The target is the Orn/Lys/Arg decarboxylase major region from Methylocaldum marinum.

Target sequence: MEDRKRTTEARILSHFPEVRTKVLASPEFAAWLSSLTALDVDGETLYLRGGDMLRDKDQVIFEWARQHGLLTDAAISRAMKAEDE

Starting antibody Fv, numbered sequentially along each chain: VH: QVQLQESGPGLVKPSETLSLTCTVSGGSISSSKYYWGWIRQPPGKGLEWIGSIHYSGSTYYNPSLKSRVTISVDTSKNQFSLKMNSMTAADTAVYYCAREGTMRIVLPSSRLPVGPAYWGQGTLVTVSS VL: QSALTQPPSVSGAPGQRVAISCTGSSASIGDDSYVHWYQQLPRTAPKLLIYGTSFLRSGVPDRFSGSQSGTSASLVITGLQPEDEADYFCQSFDSSLNSLVFGTGTKVTVL

The two are predicted to dock like this:
């Protein structure tokens, strides 16, 4: 209901539910998340990435998916155009 | 839906020990993600953190209060408590219990309390002779 | 330092922008130290608005925003509303004290 603050990454991922499912099922992703410094507040987890930058769960899923070939630049570009409606 | 409720006496005599308990409902105190904290606010003044406890027993205390403060947890009752010795009129305040977040650091492995997200309603404790 | 420094008060007319500063040290606002912001209405417990310096808590209007630079942080309210009249506190972890520390508090008045 209060989703007006969804990140660009969350919006793009909503077009690719199979990618989200595959990343969340990956033991390698889980191990990677466990290796990150994290901030747990109010039932949310933020992960420290790139210096002092905090990223939410959708942002790290998106990062992993791109780095591991599960989400291509072409697919991202198509999803961004669909969001322009 | 976590809820926190402070309980304890509203009046304490000088030099005596304050004992407060926070009852947690709608969630478990036995969580690696959270610290459980006490914060106080003298009437008309700012907020002062007293200390925080992780259910594992790890604690952090405000250095200015540490010598007279003990925070403890009772996982079987889903409660945590504050004891503060040697109360004076300067300790008159609203006392809040709170659920605080954590910062989980990987190298070296450590866990730090971060700001409270859920607060009890507060209980006024008056120290009066 | 035992507290983060905030101006005692700020004011603005409805619809205007106000900013609240929160000044610490390299130990309290610096590397690996993130600022949280609280709103406190009279006779109520503080309410978390912003955590991790810039992340809005669910249900907080997006006219609230937070940022951090150097040893200072800032809370900005745009489109000021009468219900925003409250006390505001910043909060961080001070690594030199191994302590949570709160700011001195700022009263926001809506004119």
């Amino acid at each position: 209901m209060e989703d007006r603050k969804r990140t660009t990454e969350a919006r793009i991922l909503s077009h690719f539910p199979e990618v989200r499912t595959k990343v969340l099922a990956s033991p390698e992703f889980a191990a990677w998340l466990s290796s990150l410094t994290a901030l747990d507040v109010d039932g949310e987890t933020l992960y420290l990435r790139g210096g002092d930058m905090l990223r939410d769960k959708d942002q790290v899923i998106f990062e992993w998916a791109r780095q591991h070939g599960l989400l291509t630049d072409a697919a991202i570009s198509r999803a961004m155009k669909a969001e322009d409606e | 839906q976590v809820q926190l409720q402070e309980s304890g006496p509203g009046l304490v005599k000088p030099s005596e020990t304050l004992s407060l308990t926070c009852t947690v409902s709608g969630g478990s105190i036995s969580s690696s993600k959270y610290y459980w904290g006490w914060i106080r606010q003298p009437p008309g003044k700012g907020l002062e953190w007293i200390g925080s406890i992780h259910y594992s027993g790890s604690t952090y205390y405000n250095p200015s209060l540490k010598s007279r403060v003990t925070i403890s947890v009772d996982t079987s009752k889903n409660q945590f408590s504050l004891k503060m010795n040697s109360m004076t009129a300067a300790d008159t305040a609203v006392y809040y219990c709170a659920r605080e977040g954590t910062m989980r650091i990987v190298l070296p492995s450590s866990r730090l309390p971060v700001g409270p997200a859920y607060w009890g309603q507060g209980t006024l404790v008056t120290v009066s002779s | 330092q035992s507290a983060l420094t905030q101006p005692p008060s700020v004011s603005g007319a409805p619809g205007q922008r106000v900013a609240i500063s929160c000044t610490g040290s390299s130990a309290s606002i610096g590397d690996d130290s993130y600022v949280h912001w609280y709103q406190q209405l009279p006779r109520t417990a503080p309410k978390l608005l912003i955590y991790g310096t810039s992340f809005l808590r669910s249900g907080v209007p997006d006219r609230f925003s937070g940022s951090q630079s150097g040893t200072s942080a800032s809370l900005v309210i745009t489109g000021l509303q009468p219900e925003d009249e409250a006390d505001y506190f910043c909060q961080s972890f001070d690594s030199s004290l191994n302590s949570l520390v709160f700011g001195t508090g700022t009263k926001v008045t809506v004119l």

All structures and binding effects described here come from prediction, not from measurement.

## Step 1: VH 103 and 117

The sequence containing M to V at position 103 and A to N at position 117, both in VH, is predicted to bind more loosely than the starting design, which remains the baseline. In CDR-H3, M103 lies against target T37 and L39, whereas the shorter V103 only grazes them. Contact with target D42 also weakens at 117, so lost packing may outweigh the salt bridges gained elsewhere.

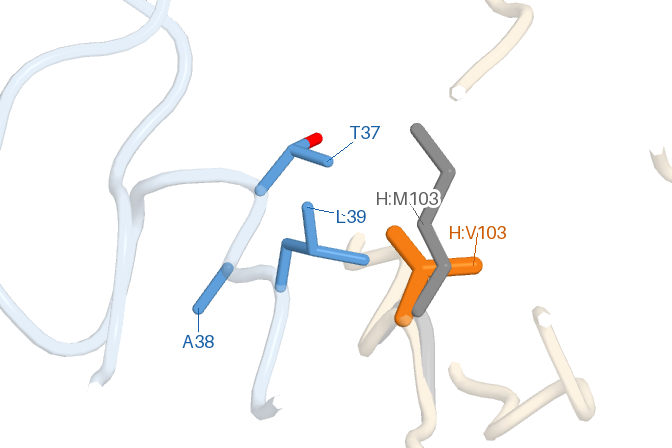
M to V at VH position 103 beside target T37, A38 and L39, with the old side chain gray, the new one orange and target residues blue. In every panel, a dashed line is a polar contact in that particular model; the text follows the consensus of the predictions, so the two can differ.

## Step 2: VH 103 and 105, VL 34

Swapped into the baseline, M to L at VH position 103, I to L at VH position 105 and Y to R at VL position 34 leave predicted binding about the same and are not kept. L103 loosens contact with target T37 and L39, while residue 105 stays peripheral. In CDR-L1, R34 retains tyrosine's hydrogen bond to the target D52 backbone and packs closer to that acidic residue, possibly compensating.

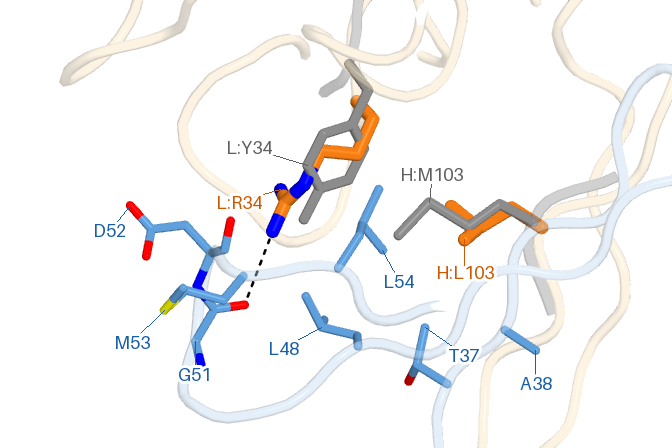
Y to R at VL position 34 and M to L at VH position 103, with target T37, A38, D52 and L54.

## Step 3: VH 106, VL 34 and 58

With V to P at VH position 106, Y to F at VL position 34 and S to A at VL position 58, the binder outperforms the baseline in the prediction and replaces it. P106 extends valine's contact with target S35 and L36 to T37, and its ring may stiffen CDR-H3. F34 trades the hydrogen bond to target D52 for hydrophobic contact with L48, keeping L54. A58 only brushes the target. The individual contributions cannot be separated.

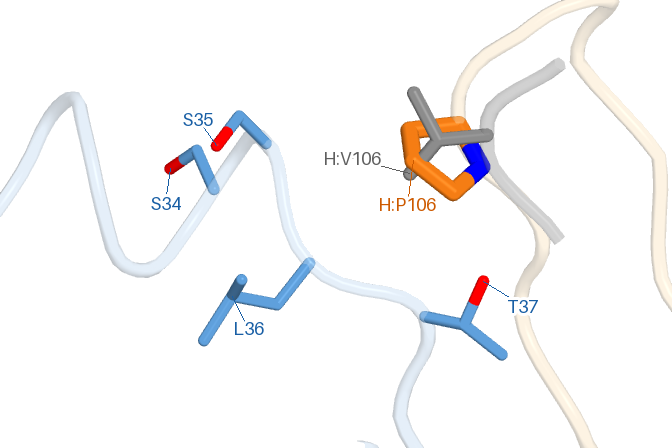
V to P at VH position 106, with target S35, L36 and T37.

## Step 4: VH 101 and 106

The next variant carries G to S at position 101 and P to Y at position 106 of VH, and its predicted binding is far weaker than the baseline's. S101 gains contact with target V41, but Y106 holds only S35, giving up L36 and T37. VH M103 also loses target L39, suggesting that the swaps unsettle the loop.

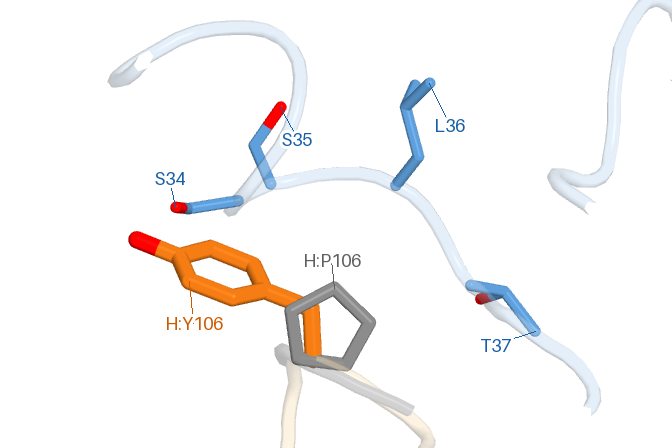
P to Y at VH position 106, with target S35, L36 and T37.

## Step 5: VH 106 and 118, VL 55

P to D at VH position 106, Y to W at VH position 118 and F to Y at VL position 55 take predicted binding down. D106 has no lasting contact with the target, and W118 forfeits tyrosine's hydrogen bond to target D42. In CDR-L2, Y55 stays against target L46 and L54 and adds a hydrogen bond to the L54 backbone, apparently too little to offset these losses.

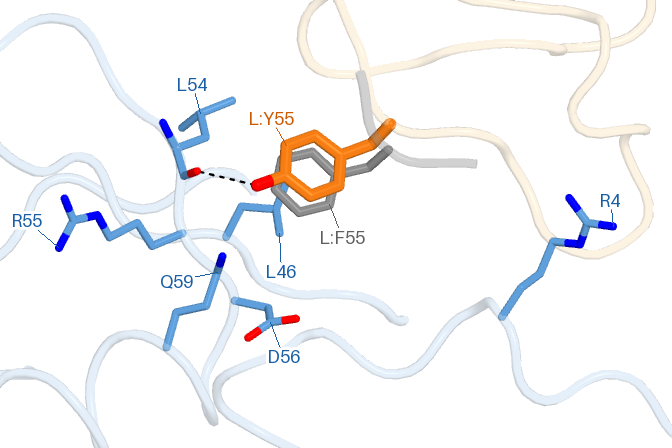
F to Y at VL position 55, with target L46, L54 and their neighbours.

## Step 6: VH 101, VL 55

The sequence containing G to M at VH position 101 and F to W at VL position 55 is predicted to bind more tightly and becomes the baseline. M101 supplies a nonpolar side chain against target V41, which glycine hardly reaches. The larger ring of W55 keeps target L46 and L54, spreads to R4, R55 and D56, and hydrogen bonds to the L54 backbone. Both swaps plausibly help by burying more surface.

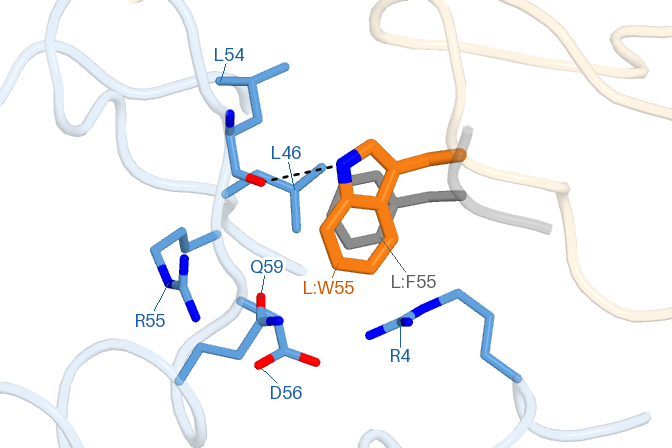
F to W at VL position 55, with target R4, L46, L54, R55 and D56.

## Step 7: VL 51 and 58

Introduced into VL, Y to D at position 51 and A to N at position 58 severely impair modelled binding. The framework residue Y51 covers target V41 and L46. D51 forms a salt bridge with target R4 but abandons L46, while residue 58 remains against target D3. The likely cost is the exchange of an aromatic ring for a charge beside hydrophobic residues.

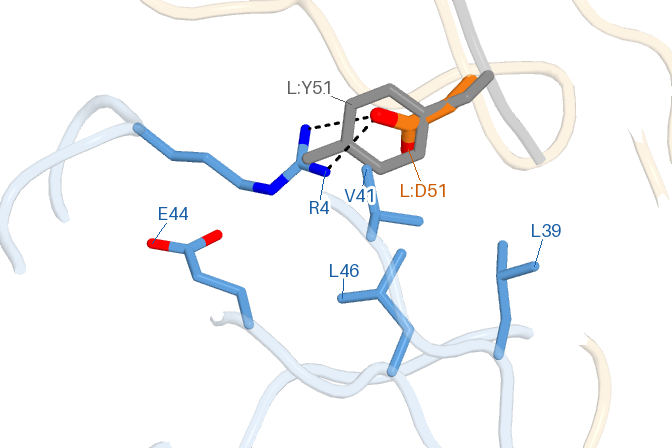
Y to D at VL position 51, with target R4, V41, E44 and L46.

## Step 8: VH 104, VL 51 and 56

With R to Y at VH position 104, Y to R at VL position 51 and L to I at VL position 56, the binder is expected to underperform the baseline. Y104 preserves the main-chain pairing with target A38 but lacks arginine's hydrogen bonds to the L33 and L36 backbone. R51 gains a salt bridge with target E44, yet loses L46 and approaches the like-charged R4. I56 gives up a faint contact with that same arginine.

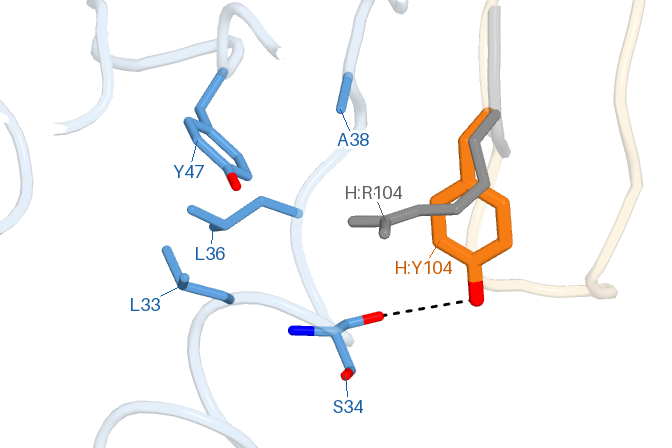
R to Y at VH position 104, with target L33, L36 and A38.

## Step 9: VH 106, VL 34

Here the variant carries P to V at VH position 106 and F to Y at VL position 34, and its computed binding is weaker than the baseline's. Both swaps restore starting residues. V106 loses target T37, and Y34 regains the hydrogen bond to the target D52 backbone at the expense of L48. This supports a useful role for at least one of P106 and F34.

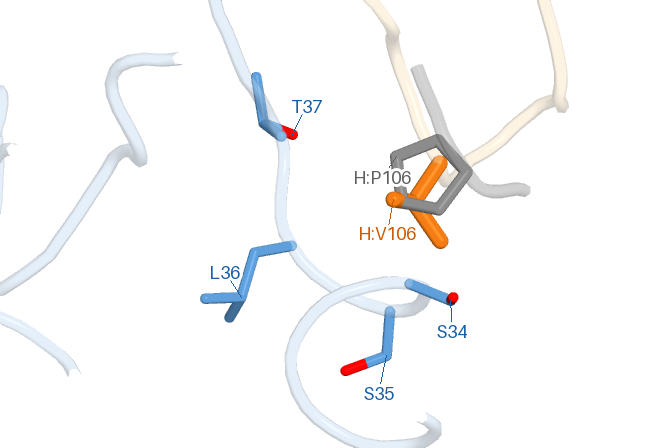
P to V at VH position 106, with target S35, L36 and T37.

## Step 10: VH 104, VL 51 and 57

R to P at VH position 104, Y to F at VL position 51 and R to S at VL position 57 send predicted binding sharply down. The complex cannot be modelled reliably, so the new contacts are unknown. Proline lacks both an amide hydrogen and arginine's side chain, which could disrupt hydrogen bonding to target A38, L33 and L36. Serine cannot reproduce the salt bridge between VL R57 and target D42.

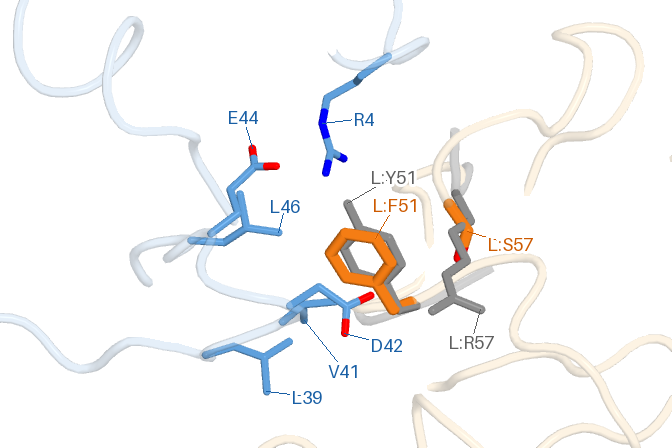
Y to F at position 51 and R to S at position 57 of VL, with target V41, D42, E44 and L46.

## Step 11: VH 109, VL 93

The sequence containing S to G at VH position 109 and F to Y at VL position 93 has essentially unchanged predicted affinity, and the baseline stays. These positions, in CDR-H3 and CDR-L3, make no sustained contact with the target before or after, which probably explains their tolerance.

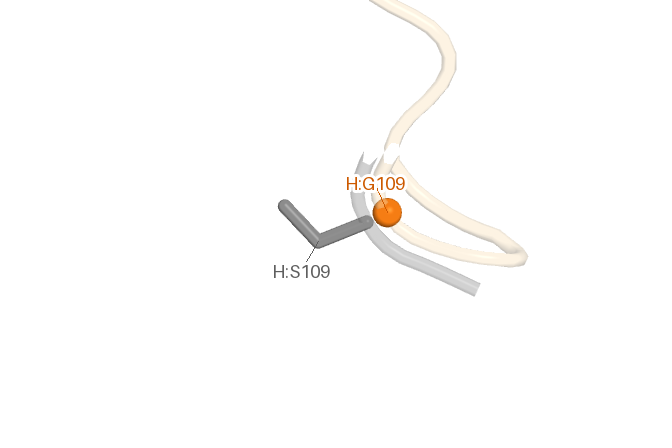
S to G at VH position 109, with no target residue near enough to be drawn.

## Step 12: VH 104 and 111, VL 51

Placed in the baseline, R to K at VH position 104, R to S at VH position 111 and Y to L at VL position 51 impair predicted binding. K104 keeps the main-chain link to target A38 but not the bonds to L33 and L36, which may require arginine's branched guanidinium group. S111 loses the salt bridge to target D40, and L51 reaches V41 but not L46. Any of these losses could contribute.

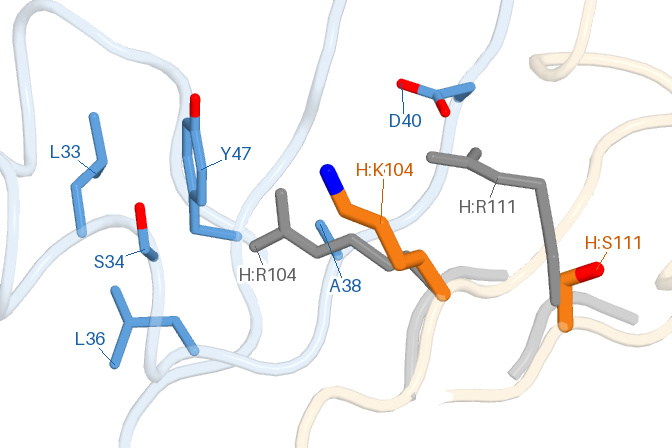
R to K at position 104 and R to S at position 111 of VH, with target L33, L36, A38 and D40.

## Step 13: VL 34 and 58

With F to L at position 34 and A to D at position 58 of VL, the binder falls short of the baseline in the prediction. L34 touches target L54 but no longer L48, suggesting that hydrophobicity without the ring's reach is insufficient. D58 loses contact with target D3, perhaps through charge repulsion.

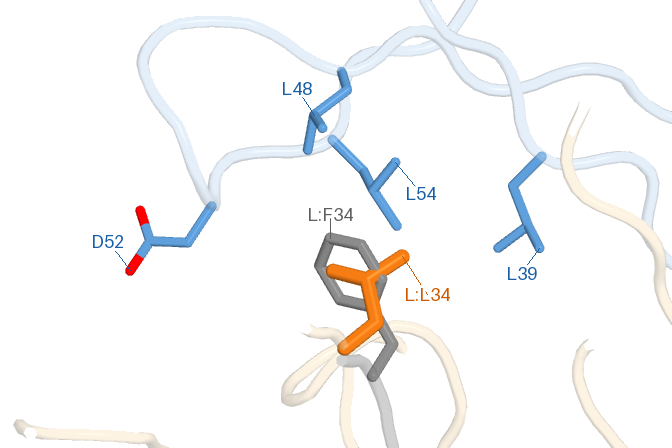
F to L at VL position 34, with target L48, D52 and L54.

## Step 14: VH 34, VL 51

The variant assessed next has Y to R at VH position 34 and Y to F at VL position 51, and its predicted binding is on par with the baseline, which is retained. F51 still covers target V41 and L46, implying that the ring matters more than the hydroxyl. In CDR-H1, R34 loses tyrosine's contact with target D40 and its hydrogen bond to the G43 backbone, with little apparent cost.

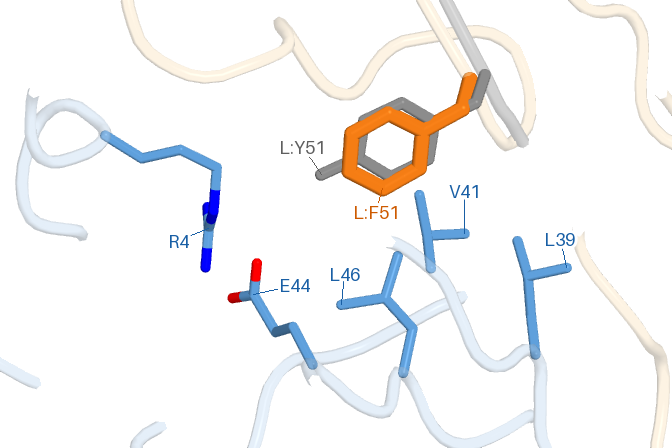
Y to F at VL position 51, with target V41, E44 and L46.

## Step 15: VH 117, VL 54

A to V at VH position 117 and S to N at VL position 54 bring predicted binding up, giving a new baseline. V117 only skims target V41 and D42, and VL residue 54 has no persistent contact in either form, so direct contacts do not explain the gain. The effect may be indirect: VH R99 forms a salt bridge with target D42, VH Y118 settles against D42, and VH M101 reaches L39.

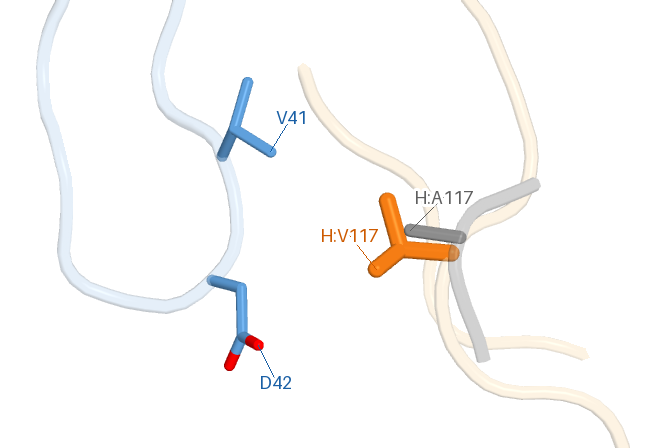
A to V at VH position 117, with target V41 and D42.

## Step 16: VH 101, VL 55

The sequence containing M to L at VH position 101 and W to K at VL position 55 is predicted to bind much more loosely. L101 keeps target V41 but loses L39. K55 retains target L46, L54 and the backbone hydrogen bond, yet surrenders tryptophan's contacts with R4, T7, R55, D56 and Q59. Broad packing therefore seems more valuable here than that bond alone.

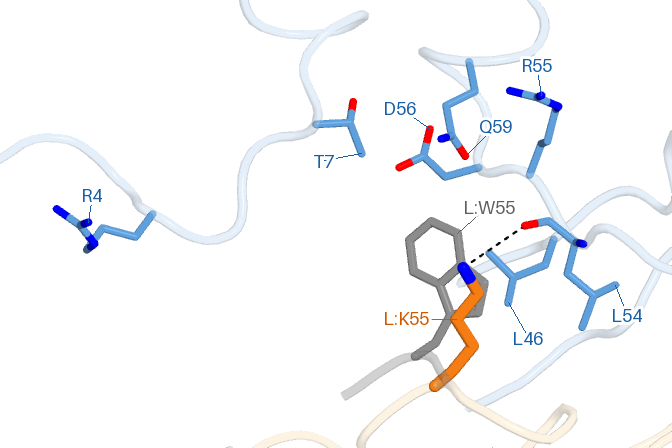
W to K at VL position 55, with target R4, T7, L46, L54, R55, D56 and Q59.

## Step 17: VH 106, VL 34

Swapped in together, P to V at VH position 106 and F to R at VL position 34 reduce modelled binding. V106 again misses target T37. R34 hydrogen bonds to the target D52 backbone but leaves L48 and L54. As in step 9, a polar bond there does not appear to repay the packing lost at these positions.

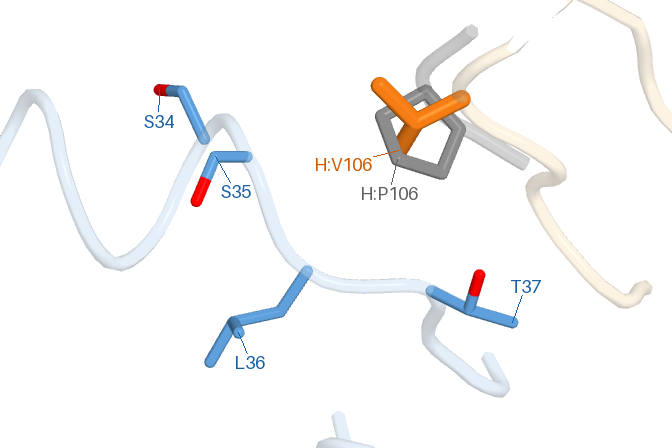
P to V at VH position 106, with target S35, L36 and T37.

## Step 18: VH 99, VL 31

With R to K at VH position 99 and D to E at VL position 31, the binder roughly matches the baseline in the prediction and is not adopted. K99 loses the salt bridge to target D42, while VL residue 31 remains at the margin near target G51. That bridge may be dispensable because other residues engage D42, now including VH Y34.

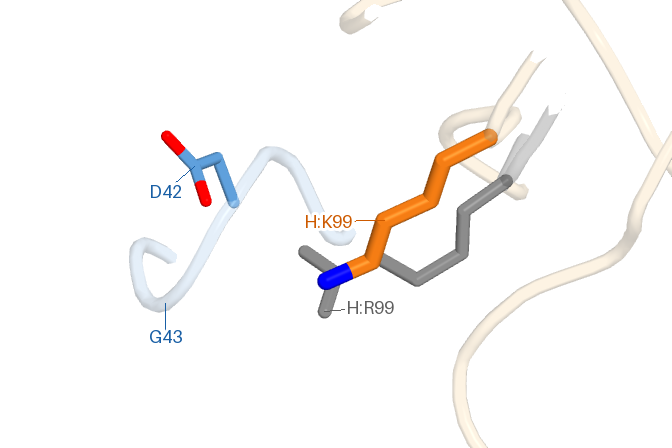
R to K at VH position 99, with target D42 and G43.

## The resulting design

The best design is the baseline from step 15, which combines the swaps of steps 3, 6 and 15. It is predicted to bind far better than the start, with a confidently modelled interface.

Final sequence: VH: QVQLQESGPGLVKPSETLSLTCTVSGGSISSSKYYWGWIRQPPGKGLEWIGSIHYSGSTYYNPSLKSRVTISVDTSKNQFSLKMNSMTAADTAVYYCAREMTMRIPLPSSRLPVGPVYWGQGTLVTVSS VL: QSALTQPPSVSGAPGQRVAISCTGSSASIGDDSFVHWYQQLPRTAPKLLIYGTNWLRAGVPDRFSGSQSGTSASLVITGLQPEDEADYFCQSFDSSLNSLVFGTGTKVTVL

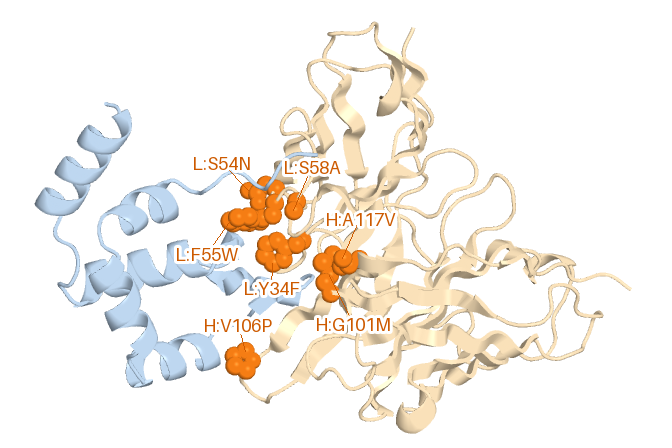
The final complex, with the target pale blue, the binder pale orange and side chains that differ from the start as orange spheres.

The predictions favor a CDR-H3 that pairs with the target's strand through main-chain hydrogen bonds, from VH T102 to D40 and from VH R104 to A38. Arginine at 104 also reaches the target L33 and L36 backbone. Around it, they favor long, flexible methionines at VH 101 and 103 over target L39 and V41, and a compact proline at VH 106 against target S35 to T37. The acidic target residues D40 and D42 are met by VH R111, VH Y118 and VL R57, with VH R99 apparently less important.

In VL, the predictions favor aromatic rings over the target's hydrophobic residues: phenylalanine at 34 for L48 and L54, tyrosine or phenylalanine at 51 for V41 and L46, and tryptophan at 55 for L46, L54 and their surroundings. They disfavor charged or aliphatic replacements for these rings, the loss of arginine at VH 104, and bulky or acidic residues at VH 106. Because swaps were always combined, these preferences are inferred, but a new salt bridge or hydrogen bond repeatedly fails to rescue predicted binding when hydrophobic packing is lost.